Nanobody recognition of an HTH TetR-type domain-containing protein

Target protein: MTAEPVPEPVPEPVPGPVPESRPEPGTVRPGGRTARVRAAVLRAAGDVLAEQGFAHLDLADVARRAEVGKTTVYRRWGSVTGLVADLLGDMAEQSLPRTETGSVLGDLRANAALVRRTLADPRQGALFRAVIAAAACDERTGEALRRFYEVRVAEWVPCVEQGVARGELPAGTDPGEVVRAVSAPLYYALLTSGAAPDSGAAERAAGAAVAAARAGVFVGGV

Starting nanobody: QVQLVESGGGLVQAGGSLRLSCAASGNIASSIIMGWYRQTPGSQRELVATIDSVRRTFAGNTNYVDSVKGRFTISGDNAKNTVYLQMSSLKPEDTAVYYCNLEQFYYWKKKPYNYWGQGTQVTVSS

Co-folded model of the target and the binder:
């Protein structure tokens, strides 16, 4: 993850998106492994979600895949839904920061591109599909997913606020609504088609959200 | 990306104390292990102490090599992304170059990212 790249950094920080990986030690490590254990368990959970879906997620299998004791996993996470909640929390905490390009259109194009790259990744696209499907049927997963998106929207809100301050958008523009409008068509494409959204879809999504915002569509009421 | 800046090494008499600092800057992950390793000429780098940070908080587990237990304490300052090694009751055999290490974990990566400081010399005279 990177602090302030334009363009995207290496390593490819995943703003909610995840390329597949498995931790390897860099040196001899005899103990002191709370962070390592959590990372291994969350990676195993993400792999199962992406490969097999929520219905096949099981704490004992996750423990086996992560090479962690079952007692540790049951104690730390308690349930499958607790595990998914921690995964979503970690995804939010590790997501890329916003891009500042000097214009609201440039910033929101960067947001759309980031979301598109995330959803176009085979593992991350499958993970988001699985988690969104689970959230529709499980209240705790739904709460965790809602919190994840609240964090991500809040990260990009300043781009819209700065656009208002620069006179690019009308006073009273609801910045959260603009940010959500950028990503909504990309998630719709993920869920309703067999293909990941392409870069043209990301460009159109950002352009449409900014055009609507300039026209006052997201200006608050009375 | 991540930079580690070490300080606090030097020359000290046996039985004395030193405090090493390692400040991390750049894009720091929410799940990391920070720690200290040491090396003498002709030897492999040895783990000294580690501290976990999860959810951006250094309240996780610590670990020490047996030879320093009770004498060294590792701690972290969340606001500064800094870890400290308080070394007490220093012995001549603690003389080494001490390296800060940061290992950061992402749930999507097989291999964690590893970063090392430049090293700081600790010399304990008898």
């Amino acid at each position: 993850m990177t602090a302030e790249p334009v363009p995207e950094p290496v390593p490819e920080p995943v703003p909610g998106p995840v390329p597949e990986s498995r931790p390897e030690p860099g040196t001899v490590r005899p103990g002191g492994r709370t962070a390592r254990v959590r990372a291994a368990v969350l990676r195993a959970a993400g792999d199962v979600l992406a490969e097999q879906g929520f219905a096949h997620l099981d704490l004992a299998d996750v423990a086996r895949r992560a090479e962690v004791g079952k007692t540790t996993v049951y104690r730390r996470w308690g349930s499958v839904t607790g595990l998914v909640a921690d995964l979503l929390g970690d995804m939010a905490e590790q997501s890329l920061p916003r891009t500042e390009t000097g214009s609201v259109l440039g910033d929101l194009r960067a947001n759309a591109a980031l979301v598109r790259r995330t959803l176009a990744d085979p593992r991350q696209g499958a993970l988001f599909r699985a988690v969104i499907a689970a959230a529709a049927c499980d209240e705790r997963t739904g709460e965790a997913l809602r919190r994840f998106y609240e964090v991500r929207v809040a990260e990009w809100v300043p781009c819209v606020e700065q656009g208002v301050a620069r006179g690019e958008l009308p006073a009273g523009t609801d910045p959260g609504e603009v940010v959500r409008a950028v990503s909504a068509p990309l998630y719709y494409a993920l869920l309703t088609s067999g293909a990941a959204p392409d870069s043209g879809a990301a460009e159109r999504a950002a352009g449409a959200a900014v055009a609507a915002a300039r026209a006052g569509v997201f200006v608050g009421g009375v | 990306q991540v930079q580690l800046v070490e300080s606090g090494g030097g020359l000290v008499q046996a039985g004395g104390s030193l405090r090493l600092s390692c400040a991390a800057s750049g894009n720091i992950a929410s799940s990391i292990i920070m720690g200290w390793y040491r090396q003498t000429p002709g030897s492999q780098r040895e783990l000294v102490a580690t501290i976990d940070s999860v959810r951006r908080t250094f309240a996780g587990n610590t670990n020490y090599v047996d030879s320093v237990k009770g004498r060294f304490t590792i701690s972290g300052d969340n606001a500064k992304n800094t870890v400290y090694l308080q070394m007490s009751s220093l012995k001549p055999e603690d003389t080494a170059v001490y390296y800060c290490n940061l290992e950061q974990f992402y749930y999507w990566k097989k291999k964690p990212y590893n970063y090392w400081g430049q090293g700081t010399q600790v010399t304990v005279s008898s």

The site on the target includes a proline-rich loop (S21–G32), an arginine-rich helical stretch (R33–R43), and helical surface around D86–Q94 and Q124. Every structure and every gain or loss described here is a computational estimate, not a measurement. Each trial makes swaps in the parent sequence, the best binder so far.

1. Y106→T/Y113→F changes CDR3 tyrosines that rest on target Q94 and P11, respectively. The pair is expected to reduce affinity, and the parent sequence stands. No reliable pose emerges. Threonine may be too short to reach Q94, but the swaps cannot be judged separately.

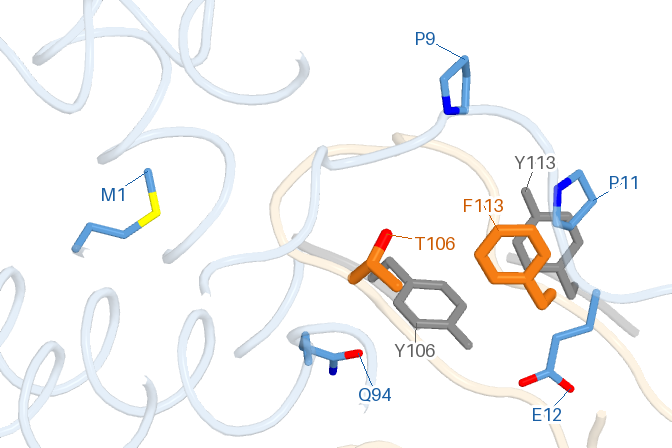
Y106→T/Y113→F near target P11 and Q94, with old side chains gray, new ones orange and target residues blue. Dashes in these pictures mark polar contacts in a single prediction; a bond that most other predictions lack is treated as absent in the text.

2. In E103→Y/F105→E, also in CDR3, the old glutamate forms a salt bridge with target R36, and the phenylalanine lies against target R36 and A39. Reduced affinity is expected, so both swaps are dropped. The binder cannot be placed with confidence, which suggests that relocating the charge does not replace the original ion pair and ring packing.

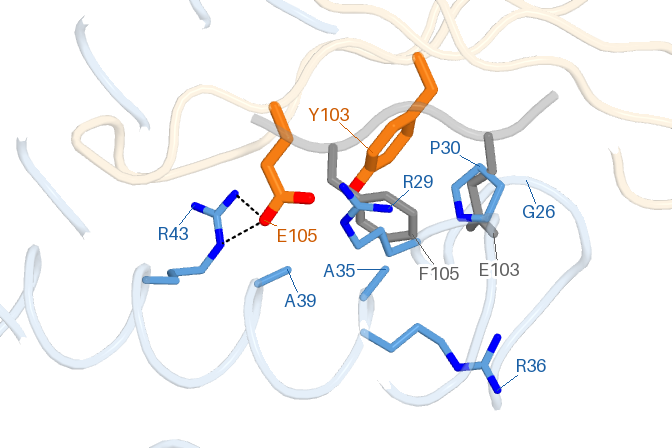
E103→Y/F105→E with target R29, R36 and A39.

3. D52→E/Y106→R/Y113→E alters both tyrosines from trial 1 and a CDR2 aspartate that hydrogen-bonds to the backbone of target T34 and A35. The set is expected to enhance affinity greatly and becomes the parent sequence. In a shifted pose, E52 keeps those bonds, R106 adds a hydrogen bond to target Q94, and E113 has no stable partner. Arginine's long, hydrogen-donating side chain may suit the glutamine amide, although the gain belongs to the whole set.

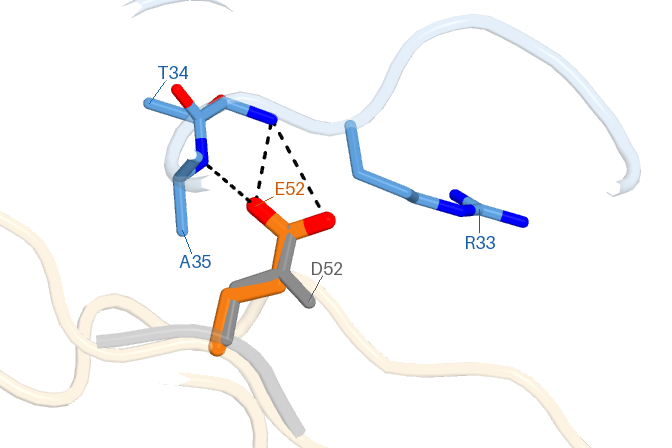
D52→E beside target R33, T34 and A35.

4. R55→Y replaces a CDR2 arginine that pairs with target D86 and sits near target R38. This swap is expected to enhance affinity and is kept. The pose adjusts, with Y55 lying against both residues and hydrogen-bonding to D86. Tyrosine probably relieves repulsion between the arginines while still giving the carboxylate a partner.

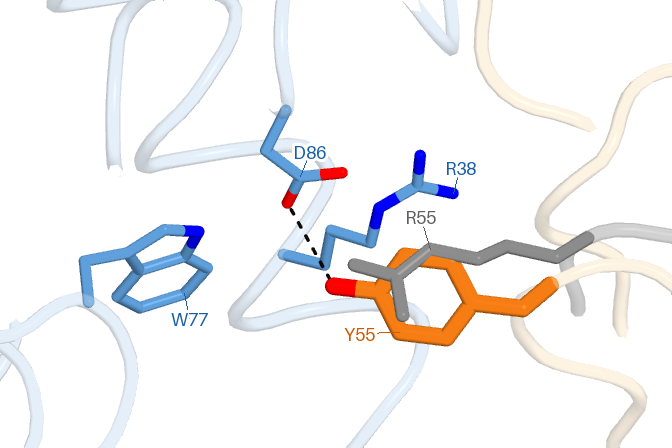
R55→Y among target R38, W77 and D86.

5. E52→L/N101→Q changes the glutamate bonded to the backbone of target R33–A35 and a CDR3 asparagine that grazes target R29. A large reduction in affinity is expected, and the variant is set aside. It has no dependable pose. A likely cause is that leucine cannot accept hydrogen bonds from the backbone NH groups exposed at the start of a helix, though Q101 may contribute.

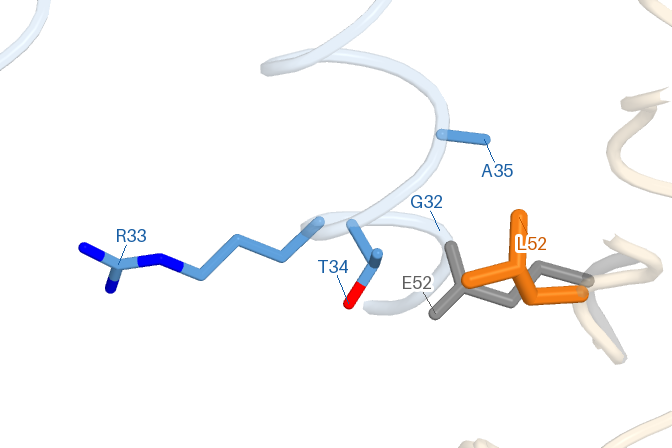
E52→L beside target G32 through A35.

6. F105→I exchanges a residue that contacts target A35, R36 and A39 and bonds through its backbone to target Q94. The swap is expected to reduce affinity and is not kept. I105 still meets R36 and A39, but the pose moves and the A35 contact and Q94 bond disappear. A broad ring seems to fit this helix face better than a branched chain.

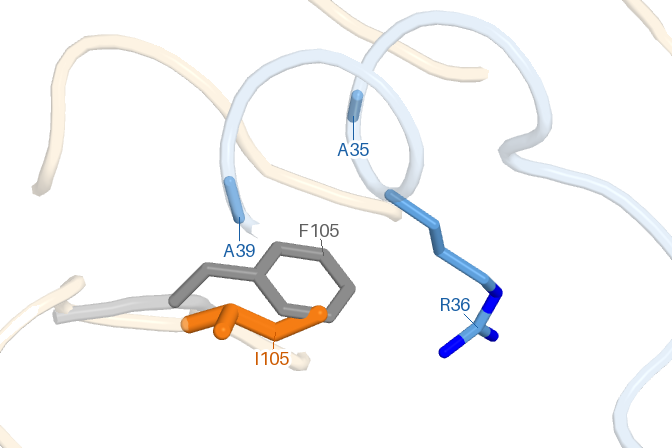
F105→I against target A35, R36 and A39.

7. N27→H/S31→N acts on CDR1, where N27 brushes target Q94–L96, and S31 touches target A35 and bonds to target R38. Enhanced affinity is expected, and both swaps enter the parent sequence. H27 lies against Q94 and L96 and hydrogen-bonds to the Q94 backbone, while N31 bonds to the A35 backbone. Together these contacts may outweigh those that binder Y107 loses with target L87 and Q124.

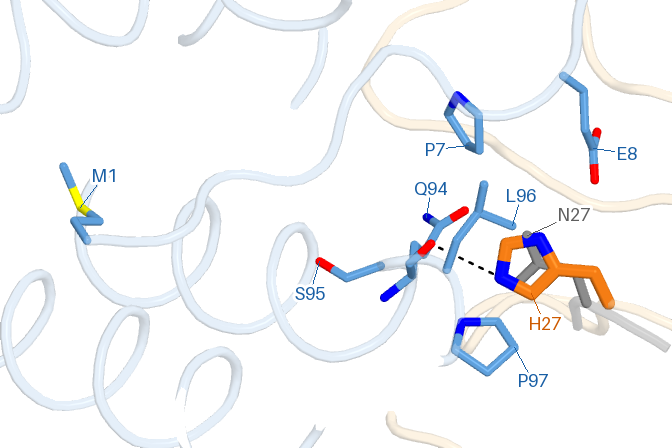
N27→H beside target Q94 through P97.

8. K110→P/N114→D changes a CDR3 lysine that skims target R43 and an asparagine with no lasting contact. The pair is expected to enhance affinity and is carried forward. P110 remains peripheral, whereas D114 rests on target P25 and forms a salt bridge with target R29. Binder W116 also settles against target R22 and P23. The new ion pair is a plausible cause, but proline could help by stiffening the loop.

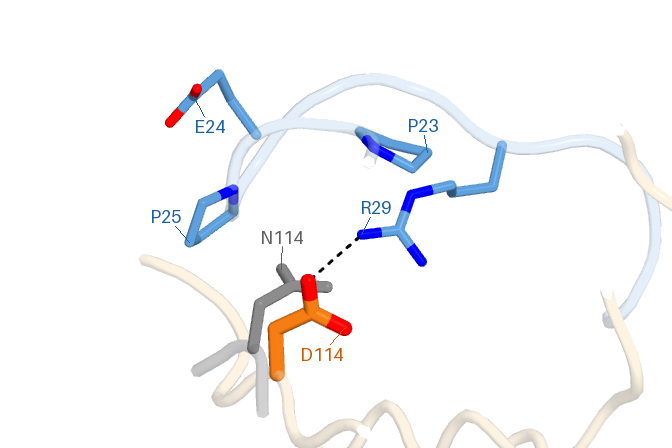
N114→D near target P25 and R29.

9. F105→I/Y107→R/W108→F alters CDR3 aromatics that together cover target A39, M91, Q94 and Q124. These swaps are expected to reduce affinity sharply, leaving the parent sequence unchanged. No trustworthy pose results. I105 is already unfavorable in trial 6, and a positive charge near target R123 or a smaller ring at binder position 108 may add to the cost.

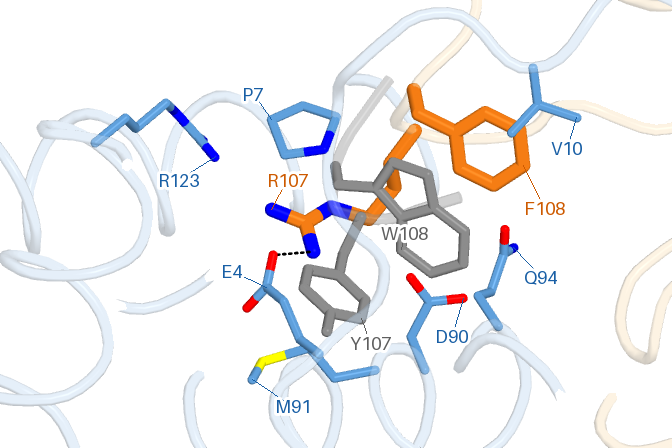
Y107→R/W108→F with target M91, Q94 and R123.

10. In S30→Q/T50→L/Y107→W, the serine bonds to target R38 and D90, the threonine grazes target P30–G32, and the tyrosine contacts target M91, Q94 and Q124. The expected effect is reduced affinity, and none is retained. W107 spreads over more surface, including target L42, L87 and L127, while L50 stays marginal. However, Q30 lacks the D90 bond, and binder H27 loses its bonds to the target backbone. The extra packing apparently fails to repay these polar losses.

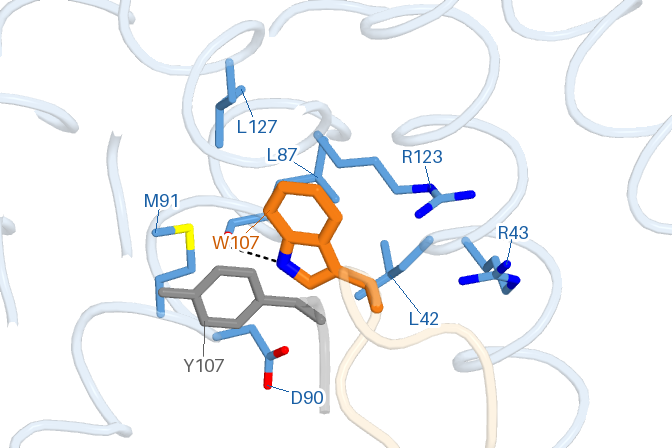
Y107→W among target L42, L87, M91 and L127.

11. E52→D/Y55→G/R106→N shortens residues that bond, respectively, to the target's R33–A35 backbone, its R38 and D86, and its Q94. The combination is expected to reduce affinity and is discarded. In a shifted pose, D52 preserves the backbone bonds, G55 has no steady contact, and N106 touches Q94 without bonding. The losses at binder positions 55 and 106 seem the likelier causes.

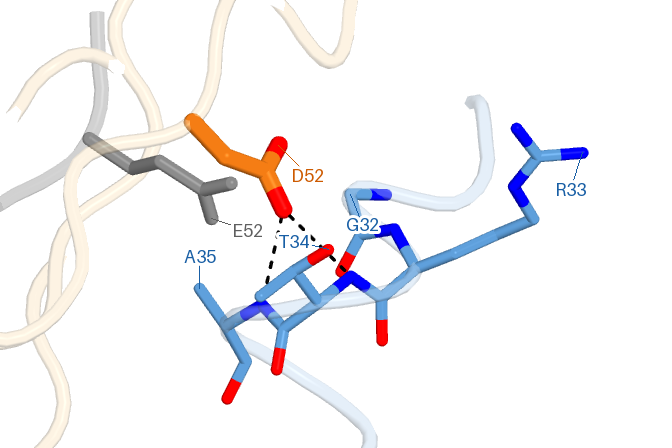
E52→D beside target G32 through A35.

12. R106→Y restores the starting tyrosine in place of the arginine bonded to target Q94. The reversal is expected to reduce affinity, so arginine stays. Y106 contacts Q94 without a hydrogen bond, the pose shifts, and binder H27 loses its bonds to the target backbone. Arginine may therefore also help hold CDR1 in position.

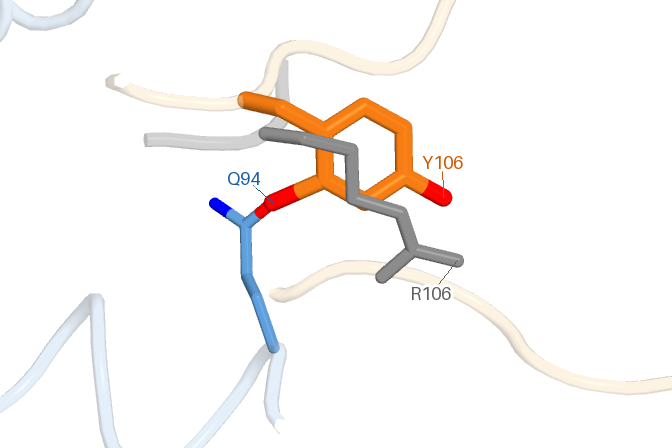
R106→Y next to target Q94.

13. F105→V/R106→G/D114→N changes the ring on target A39, the donor to target Q94 and the charge paired with target R29. Greatly reduced affinity is expected, and the parent sequence holds. V105 touches target R36 instead, G106 only brushes A39, and N114 trades the salt bridge for a hydrogen bond. These losses probably accumulate, though their shares are unknown.

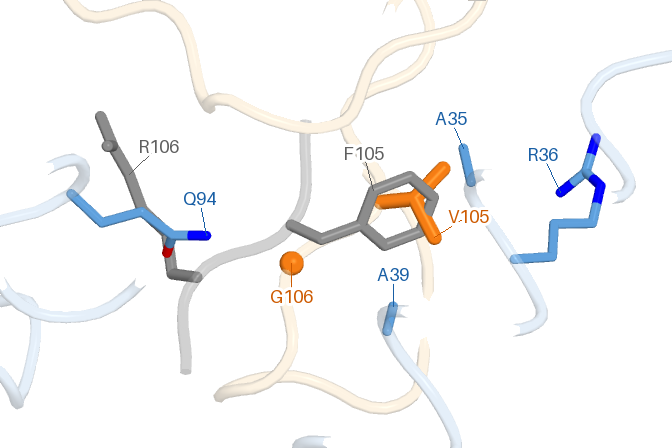
F105→V/R106→G with target R36, A39 and Q94.

14. Y55→G removes the side chain that packs against and bonds to target R38 and D86. Alone, it is expected to reduce affinity greatly and is rejected. G55 scarcely reaches the target, binder S30 loses its bond to R38, and binder R56 loses its salt bridge with target E93. Tyrosine appears to organize this patch. The contacts do not clearly explain why trial 11, which includes this swap, suffers less.

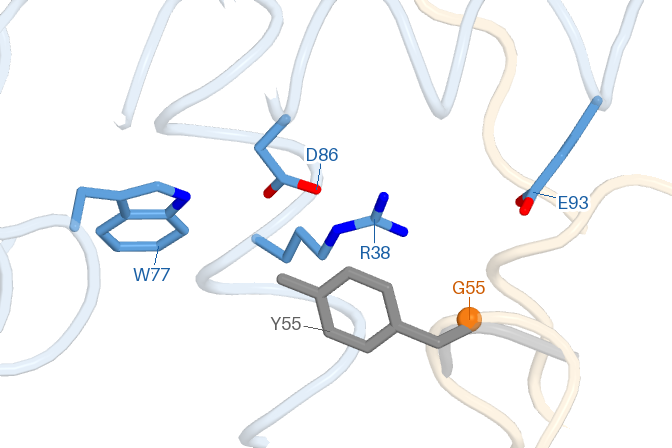
Y55→G among target R38, W77, D86 and E93.

The best design comes from trial 8 and carries N27→H/S31→N/D52→E/R55→Y/Y106→R/K110→P/Y113→E/N114→D. Its interface is confidently modelled, and its swaps are expected to enhance affinity greatly over the start.

Final nanobody: QVQLVESGGGLVQAGGSLRLSCAASGHIASNIIMGWYRQTPGSQRELVATIESVYRTFAGNTNYVDSVKGRFTISGDNAKNTVYLQMSSLKPEDTAVYYCNLEQFRYWKPKPEDYWGQGTQVTVSS

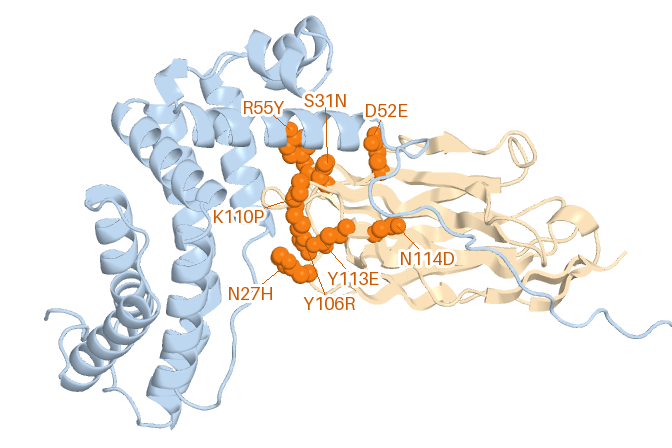
The final complex, with the target pale blue, the binder pale orange and side chains that differ from the start as orange spheres.

The predictions most directly favor three binder residues tested by single swaps: tyrosine at 55 to span target R38 and D86, phenylalanine at 105 against target A39, and arginine at 106 to bond with target Q94. Grouped swaps also support a carboxylate at binder position 52 for the start of the target helix, acids at 103 and 114 for target R36 and R29, and hydrogen-bonding side chains at CDR1 positions 27, 30 and 31. Binder Y107 and W108 supply aromatic cover for target Q94 and Q124. The predictions disfavor arginine or glycine at binder position 55, smaller side chains at 105, and added bulk that comes at the expense of hydrogen bonds.